Mutating a minibinder against acetolactate synthase

The target is acetolactate synthase from Gammaproteobacteria: MTNNKHNETPVAHLSLICTSNSILLERLLQIVRYRGFQVLNMSSNDLDNGDTEVNFLVKGQAKLTTLKKSLETLIDVQQCYLTDDKAKLATLLEMGFSSMNNPFIGNSAQQQAVG

The starting binder is: SERQRRLAQSASDRLRKALGDLVSGVKDAEEDGDPEAARISKRARDKVLDAAIDVQELQVHLN

Backbone model:
């Protein structure tokens, strides 16, 4: 409390599996910004089944759970993964955002050991 | 400026490489059963991560 050090703005990674459409990225970005988050990085990757994986690195003082819920209510959003864990963030950032699939997202048990 | 953008990109690339080395180093220290090396490596990893994120924010500002 004496130095406000622990009021630091949280940083998180969001990964979404989405049904593709022409305004998907614009709509996702609009919601992220509406909820009070700054987008530090964004990328998208087409999946073999025609869906799109979208990845965000975000920073903001608002609640991350509120952002996740807002995104999950969109009909085009099939899955939404969110982490602010530093070990997972380190792995995700070292991979880069260009064309990399998030190894922590999906229906499998592989979310535990990626690296 | 263009020079500032170039320097920020260079810093980002170098921090990402260092981050990868530290992620691997933590894994190795844990496999070797060396808790002091793991502790120090995790601390360094987290500091490099924080710096890499700050450089990412700088790039957003300069763009």
């Amino acid at each position: 409390m004496t130095n406000n050090k622990h009021n630091e703005t949280p940083v998180a990674h969001l990964s979404l599996i989405c049904t593709s459409n022409s305004i998907l990225l614009e709509r996702l970005l609009q919601i992220v910004r509406y909820r009070g988050f700054q987008v530090l990085n964004m990328s998208s990757n087409d999946l073999d089944n025609g869906d799109t994986e979208v990845n965000f690195l975000v920073k903001g003082q608002a609640k991350l759970t509120t952002l996740k819920k807002s995104l999950e209510t969109l009909i085009d959003v099939q899955q939404c993964y969110l982490t602010d864990d530093k070990a997972k963030l380190a792995t995700l950032l070292e991979m880069g955002f260009s064309s990399m699939n998030n190894p922590f997202i999906g229906n499998s048990a592989q979310q535990q050991a990626v690296g | 400026s263009e020079r500032q953008r170039r320097l920020a990109q260079s810093a980002s690339d170098r921090l990402r490489k260092a981050l990868g080395d530290l992620v691997s180093g933590v894994k190795d220290a844990e496999e070797d059963g060396d808790p002091e090396a793991a502790r120090i490596s995790k601390r360094a990893r987290d500091k490099v991560l924080d710096a890499a994120i700050d450089v990412q924010e700088l790039q957003v500002h300069l763009n």

All structures and effects on binding described here are computed predictions, and none has been tested by experiment.

Problem: Leu19, in the binder's first helix, rests against the target's Ala90 and Leu93. How does a candidate with Leu19→Trp compare with the parent sequence, the best design so far?

Solution: It scores far below the parent sequence, and no reliable binding arrangement emerges. The indole ring is probably too bulky for a spot where two helices meet closely.

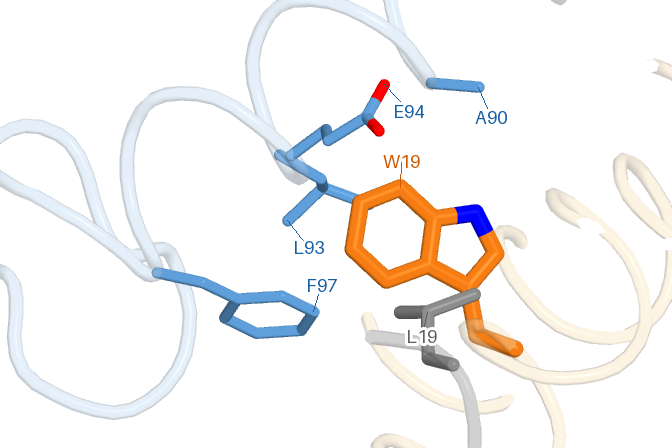
Leu19→Trp near the target's Ala90, Leu93, Glu94 and Phe97, with the old side chain gray, the new one orange and target residues blue. The close-ups each come from a single predicted structure, whose polar contacts are dashed; only those that persist from model to model count as bonds in the text.

Problem: In the binder's second helix, Arg45 lies against the target's Ala87 and Ala90, while Glu57 touches the target's Leu40 and forms a salt bridge with its Lys59. What does Arg45→Ile + Glu57→Gln do?

Solution: The pair is predicted to destabilize the complex severely, leaving the binder's placement uncertain. Isoleucine lacks arginine's reach and glutamine lacks glutamate's charge, so either could contribute.

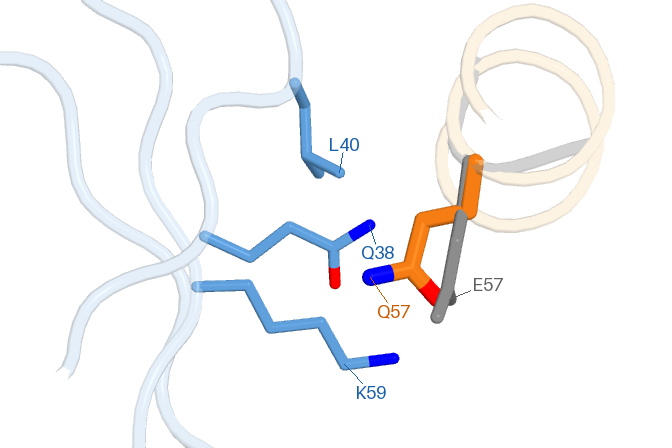
Glu57→Gln, overlaid on the parent's pose, with the target's Gln38, Leu40 and Lys59.

Problem: The binder's Asp50 and Glu57 form salt bridges with the target's Lys86 and Lys59, respectively. How does Asp50→Glu + Glu57→Gln fare?

Solution: This candidate is predicted to bind more weakly. Glu50 keeps the bridge to Lys86. Gln57 still touches the target's Leu40 but trades the Lys59 bridge for a hydrogen bond to Gln38. The lost charge pair is a plausible cause, though the longer acid at 50 may also matter.

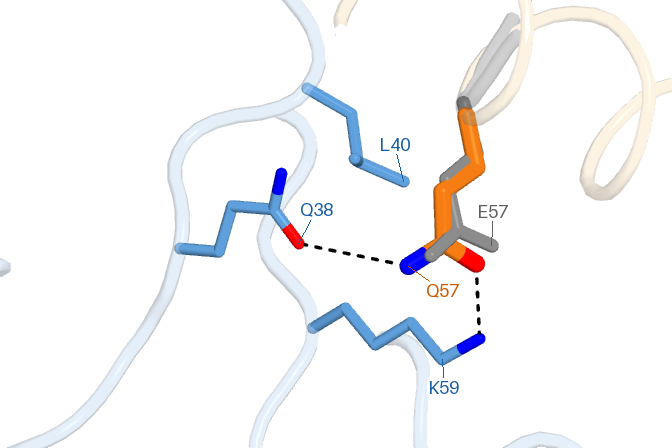
Glu57→Gln beside the target's Gln38, Leu40 and Lys59.

Problem: The binder's Leu49 sits against the target's Lys86, Leu89 and Leu93, and Glu57 meets its Leu40 and Lys59. What follows from Leu49→Ile + Glu57→Ala?

Solution: The candidate falls far below the parent sequence, with no dependable docked structure. Alanine gives up the salt bridge and most of the side chain, while isoleucine reshapes a nonpolar contact. Their effects cannot be separated here.

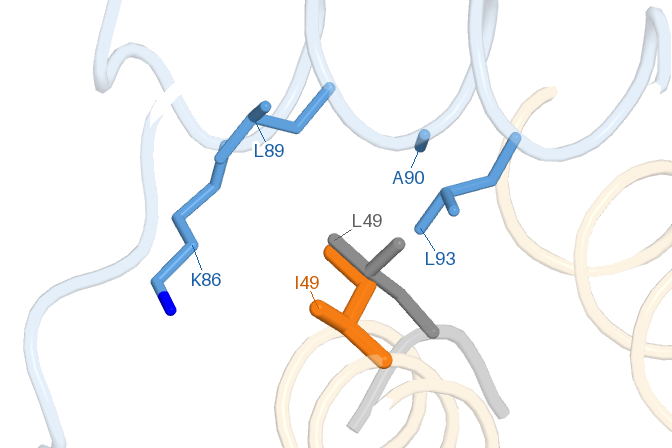
Leu49→Ile with the target's Lys86, Leu89, Ala90 and Leu93.

Problem: Arg16, in the binder's first helix, contacts the target's Leu93 and Glu94, and Ile53, in the second, contacts its Val11. What is expected of Arg16→His + Ile53→Leu?

Solution: Weaker binding is predicted. His16 only grazes the target's Leu93 and Phe97, while Leu53 keeps Val11 and adds the target's Leu57. Histidine may be too short to replace arginine, or leucine may fit less well despite its extra contact.

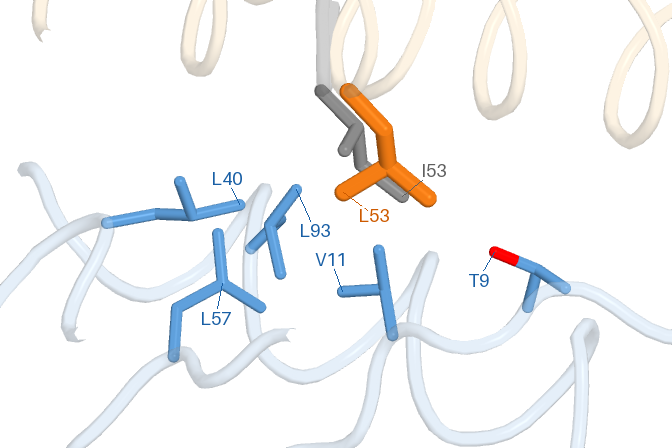
Ile53→Leu among the target's Thr9, Val11, Leu40, Leu57 and Leu93.

Problem: Val23, in the binder's first helix, touches the target's Ala90. What is the effect of Val23→Ile?

Solution: The candidate is predicted to bind more tightly and becomes the parent sequence. Ile23 keeps Ala90 and also reaches the target's Glu94. Its extra carbon probably fills a little space against the target's helix while preserving valine's branched, nonpolar character.

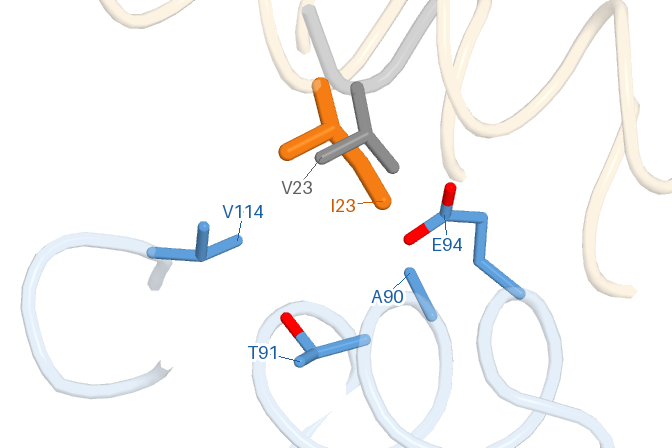
Val23→Ile near the target's Ala90, Thr91 and Glu94.

Problem: The binder's Arg45 lies across the target's Ala87 and Ala90. How does Arg45→Ala compare?

Solution: It scores far lower, and the binder has no well-defined position on the target. Arginine's long carbon chain probably covers those small alanines in a way a methyl group cannot. Losing it may also account for much of the Arg45→Ile + Glu57→Gln result.

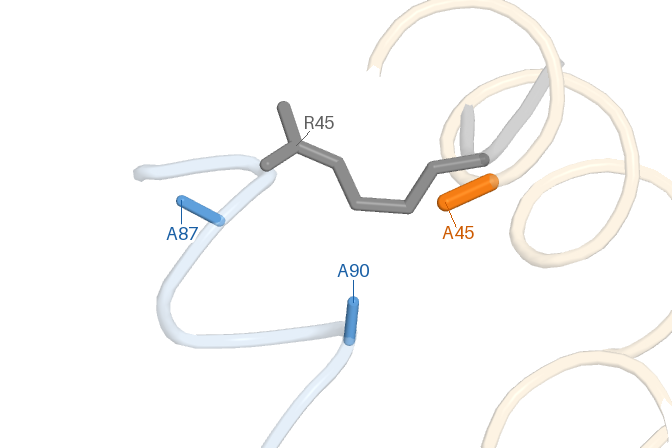
Arg45→Ala opposite the target's Ala87 and Ala90.

Problem: Gly20, in the binder's first helix, makes only glancing contact with the target's Glu94. What happens with Gly20→Leu?

Solution: The mutation is predicted to destabilize the complex greatly. Leu20 does settle against Glu94, but the binder's Arg16 loses that residue, and its Asp50 comes near the like-charged target Glu8. The added bulk seems to displace a useful contact and shift the binder.

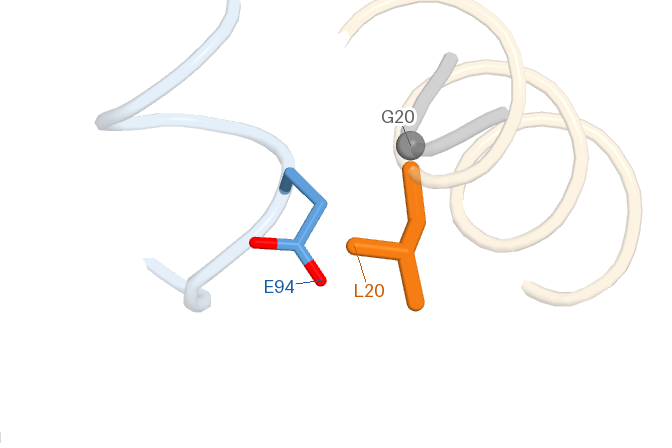
Gly20→Leu next to the target's Glu94.

Problem: The binder's Arg16 and Ile23 both touch the target's Glu94, and Ile23 also meets Ala90. How does Arg16→Gln + Ile23→Lys fare?

Solution: Predicted binding is much weaker. Lys23 forms a salt bridge with Glu94, but Gln16 merely brushes the target's Leu93, Glu94 and Gly96. The binder's Leu19 loses Leu93 and Glu94, and its Leu49 loses Ala90. The new charge pair apparently cannot make up for the looser packing.

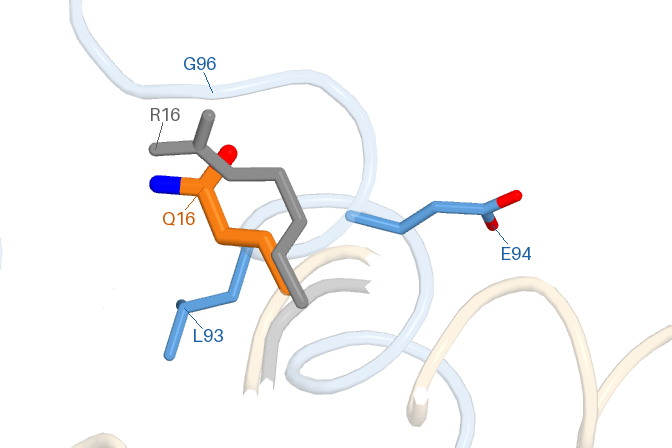
Arg16→Gln with the target's Leu93, Glu94 and Gly96.

Problem: In the binder's second helix, Asp46 touches the target's Lys86 and Ala52 touches its Leu93. What does Asp46→Trp + Ala52→Phe do?

Solution: This candidate scores far below the parent sequence and yields no trustworthy model of the complex. Both mutations replace small side chains with large rings, and either might hold the helix away from the target.

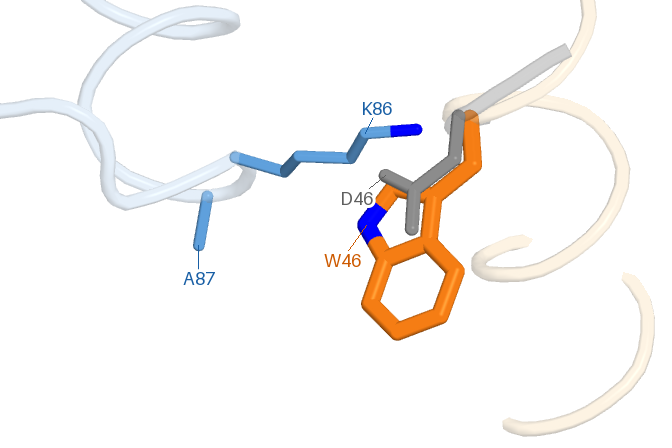
Asp46→Trp beside the target's Lys86 and Ala87.

Problem: The binder's Leu49 contacts the target's Lys86, Leu89, Ala90 and Leu93. Farther along the helix, Gln56 touches the target's Leu40 and hydrogen-bonds to its backbone. What is the effect of Leu49→Val + Gln56→Tyr?

Solution: The pair is predicted to stabilize the complex, and both mutations join Ile23 in the parent sequence. Val49 keeps only Lys86 and Ala90. Tyr56 gives up Leu40 and instead lies against the target's Asn41, Leu57, Leu93 and Phe97. The ring plausibly covers a largely nonpolar patch, including the Leu93 that valine releases, but neither mutation is tested alone.

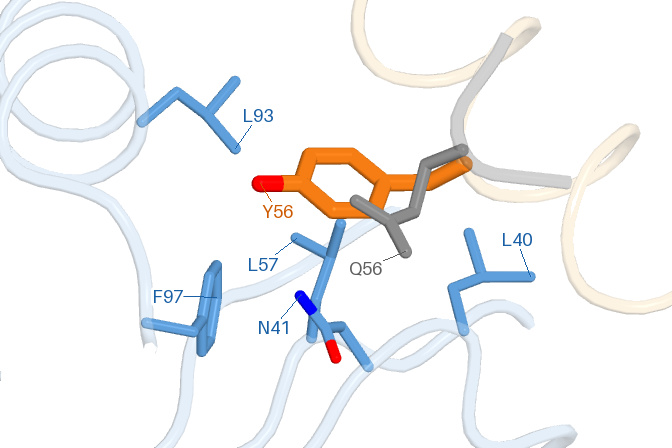
Gln56→Tyr among the target's Leu40, Asn41, Leu57, Leu93 and Phe97.

Problem: The binder's Ile23 rests on the target's Ala90 and Glu94, while Glu57 touches its Leu40 and pairs with Lys59. How does Ile23→Asn + Glu57→Phe compare?

Solution: Much weaker binding is predicted, and the way the two proteins meet becomes uncertain. Asparagine puts a polar group into a nonpolar contact, and phenylalanine removes a salt bridge. Either change could be responsible.

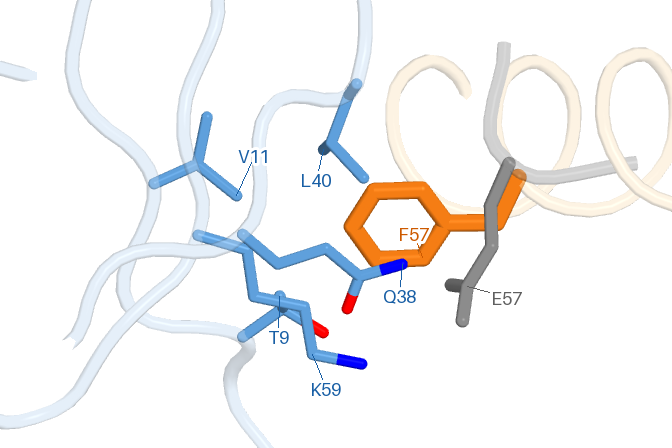
Glu57→Phe near the target's Val11, Gln38, Leu40 and Lys59.

Problem: The binder's Asp46 lies against the target's Lys86. What follows from Asp46→Asn?

Solution: The candidate scores about level with the parent sequence, which is retained. Asn46 keeps the Lys86 contact, and the binder's Arg16 picks up the target's Gly96. Charge appears to matter little at 46, perhaps because the binder's Asp50 already pairs with that lysine.

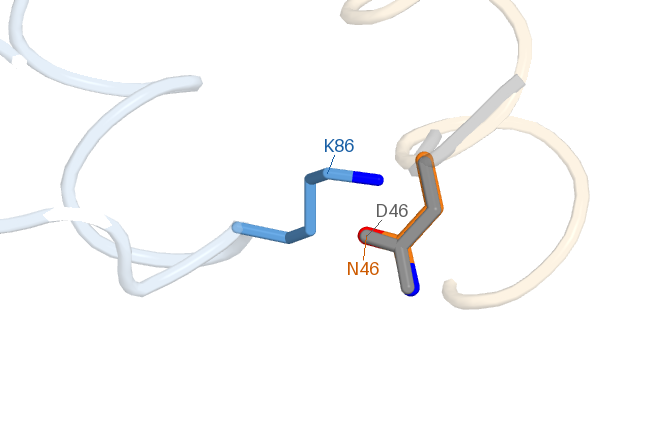
Asp46→Asn next to the target's Lys86.

Problem: The binder's Ile53 touches Val11, on a strand of the target. What does Ile53→Phe do?

Solution: It is predicted to bind far more weakly. Phe53 reaches the target's Val11, Leu57, Leu89 and Leu93, and the binder's Val49 gains Leu93. However, the binder's Arg16 loses its hydrogen bonds to the backbone of the target's Glu94 and Met95, and Leu19 loses Glu94. The ring may gain its contacts by levering the first helix out of place.

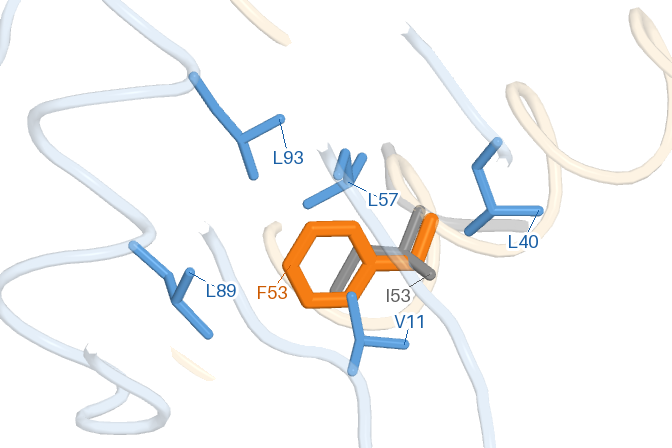
Ile53→Phe among the target's Val11, Leu40, Leu57, Leu89 and Leu93.

Problem: The binder's Ile23 meets the target's Ala90 and Glu94, and Ile53 meets its Val11. How does Ile23→Val + Ile53→Phe fare?

Solution: The candidate scores far below the parent sequence. Phe53 spreads over the target's Val11, Leu40, Leu57, Leu89 and Leu93, and the binder's Val49 gains Leu89. Meanwhile, the binder's Val23 and Leu19 lose Glu94, and Tyr56 loses Leu93 and Phe97. Shrinking residue 23 offers no rescue, and the ring again seems to disturb its neighbors.

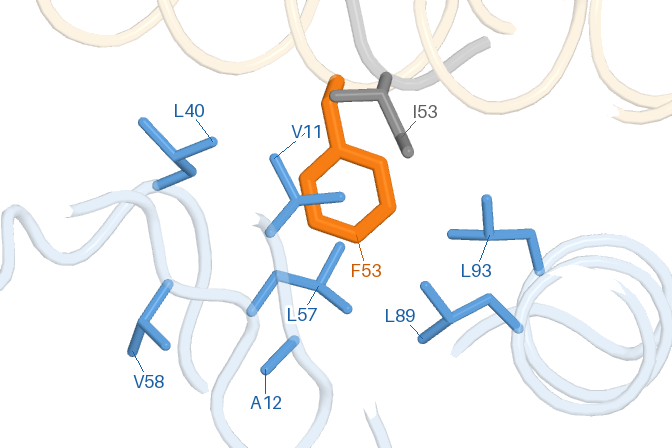
Ile53→Phe with the target's Val11, Leu40, Leu57, Leu89 and Leu93.

Problem: The binder's Val49 touches the target's Lys86 and Ala90. What is the effect of Val49→Phe?

Solution: The mutation is predicted to destabilize the complex substantially. Phe49 keeps both contacts and adds the target's Val11, Leu89 and Leu93, while the binder's Ala52 gains Leu93 and Ile53 gains the target's Leu57. These contacts do not explain the drop, although crowding is possible.

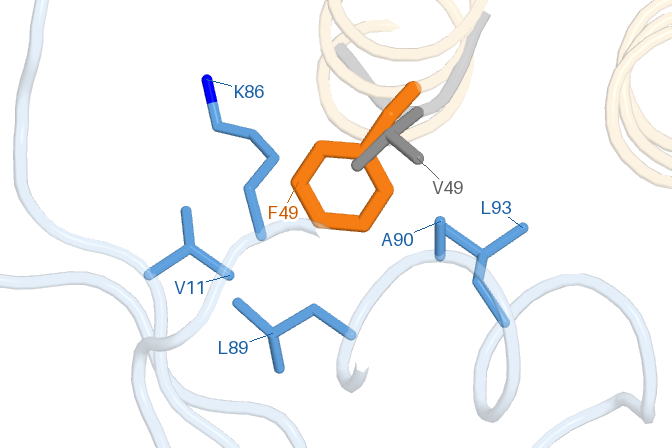
Val49→Phe among the target's Val11, Lys86, Leu89, Ala90 and Leu93.

The best design overall carries Val23→Ile + Leu49→Val + Gln56→Tyr. It scores far above the starting binder, and its interface is modeled with confidence.

Its sequence is: SERQRRLAQSASDRLRKALGDLISGVKDAEEDGDPEAARISKRARDKVVDAAIDVYELQVHLN

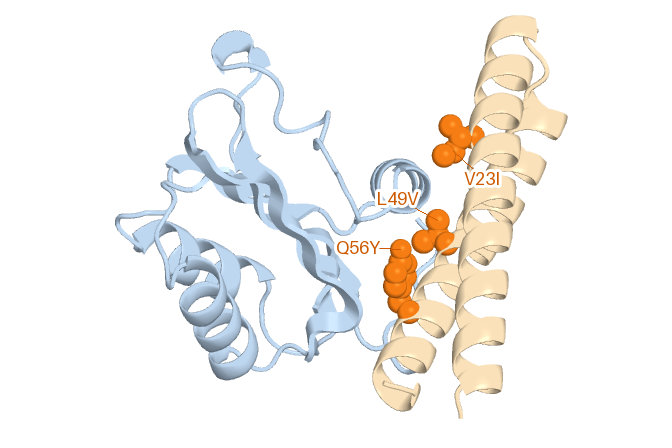
The whole final complex, with the target pale blue, the binder pale orange and the side chains that differ from the start as orange spheres.

Against the target's helix from Lys86 to Met95, the predictions favor medium-sized nonpolar side chains on the binder: Leu19, Ile23 and Val49. They also favor long arginines, with Arg45 covering the target's Ala87 and Ala90 and Arg16 hydrogen-bonding to the backbone of its Glu94 and Met95. Binder position 20 does better as glycine than as leucine, and position 46 accepts aspartate or asparagine.

Toward the target's strands, the favored binder has Ile53 on Val11, Val60 on Leu40 and, alongside Val49, an aromatic Tyr56 spanning Asn41, Leu57, Leu93 and Phe97. Its Asp50 and Glu57 pair with the target's Lys86 and Lys59. Every candidate that replaces Glu57 scores lower, though each also carries another mutation.

The predictions argue against large rings at binder positions 19, 49 and 53, against trimming Arg45 and, less certainly, against polar residues at 23. Added contacts can accompany weaker predicted binding, so a new side chain is most promising when it leaves its neighbors' contacts intact.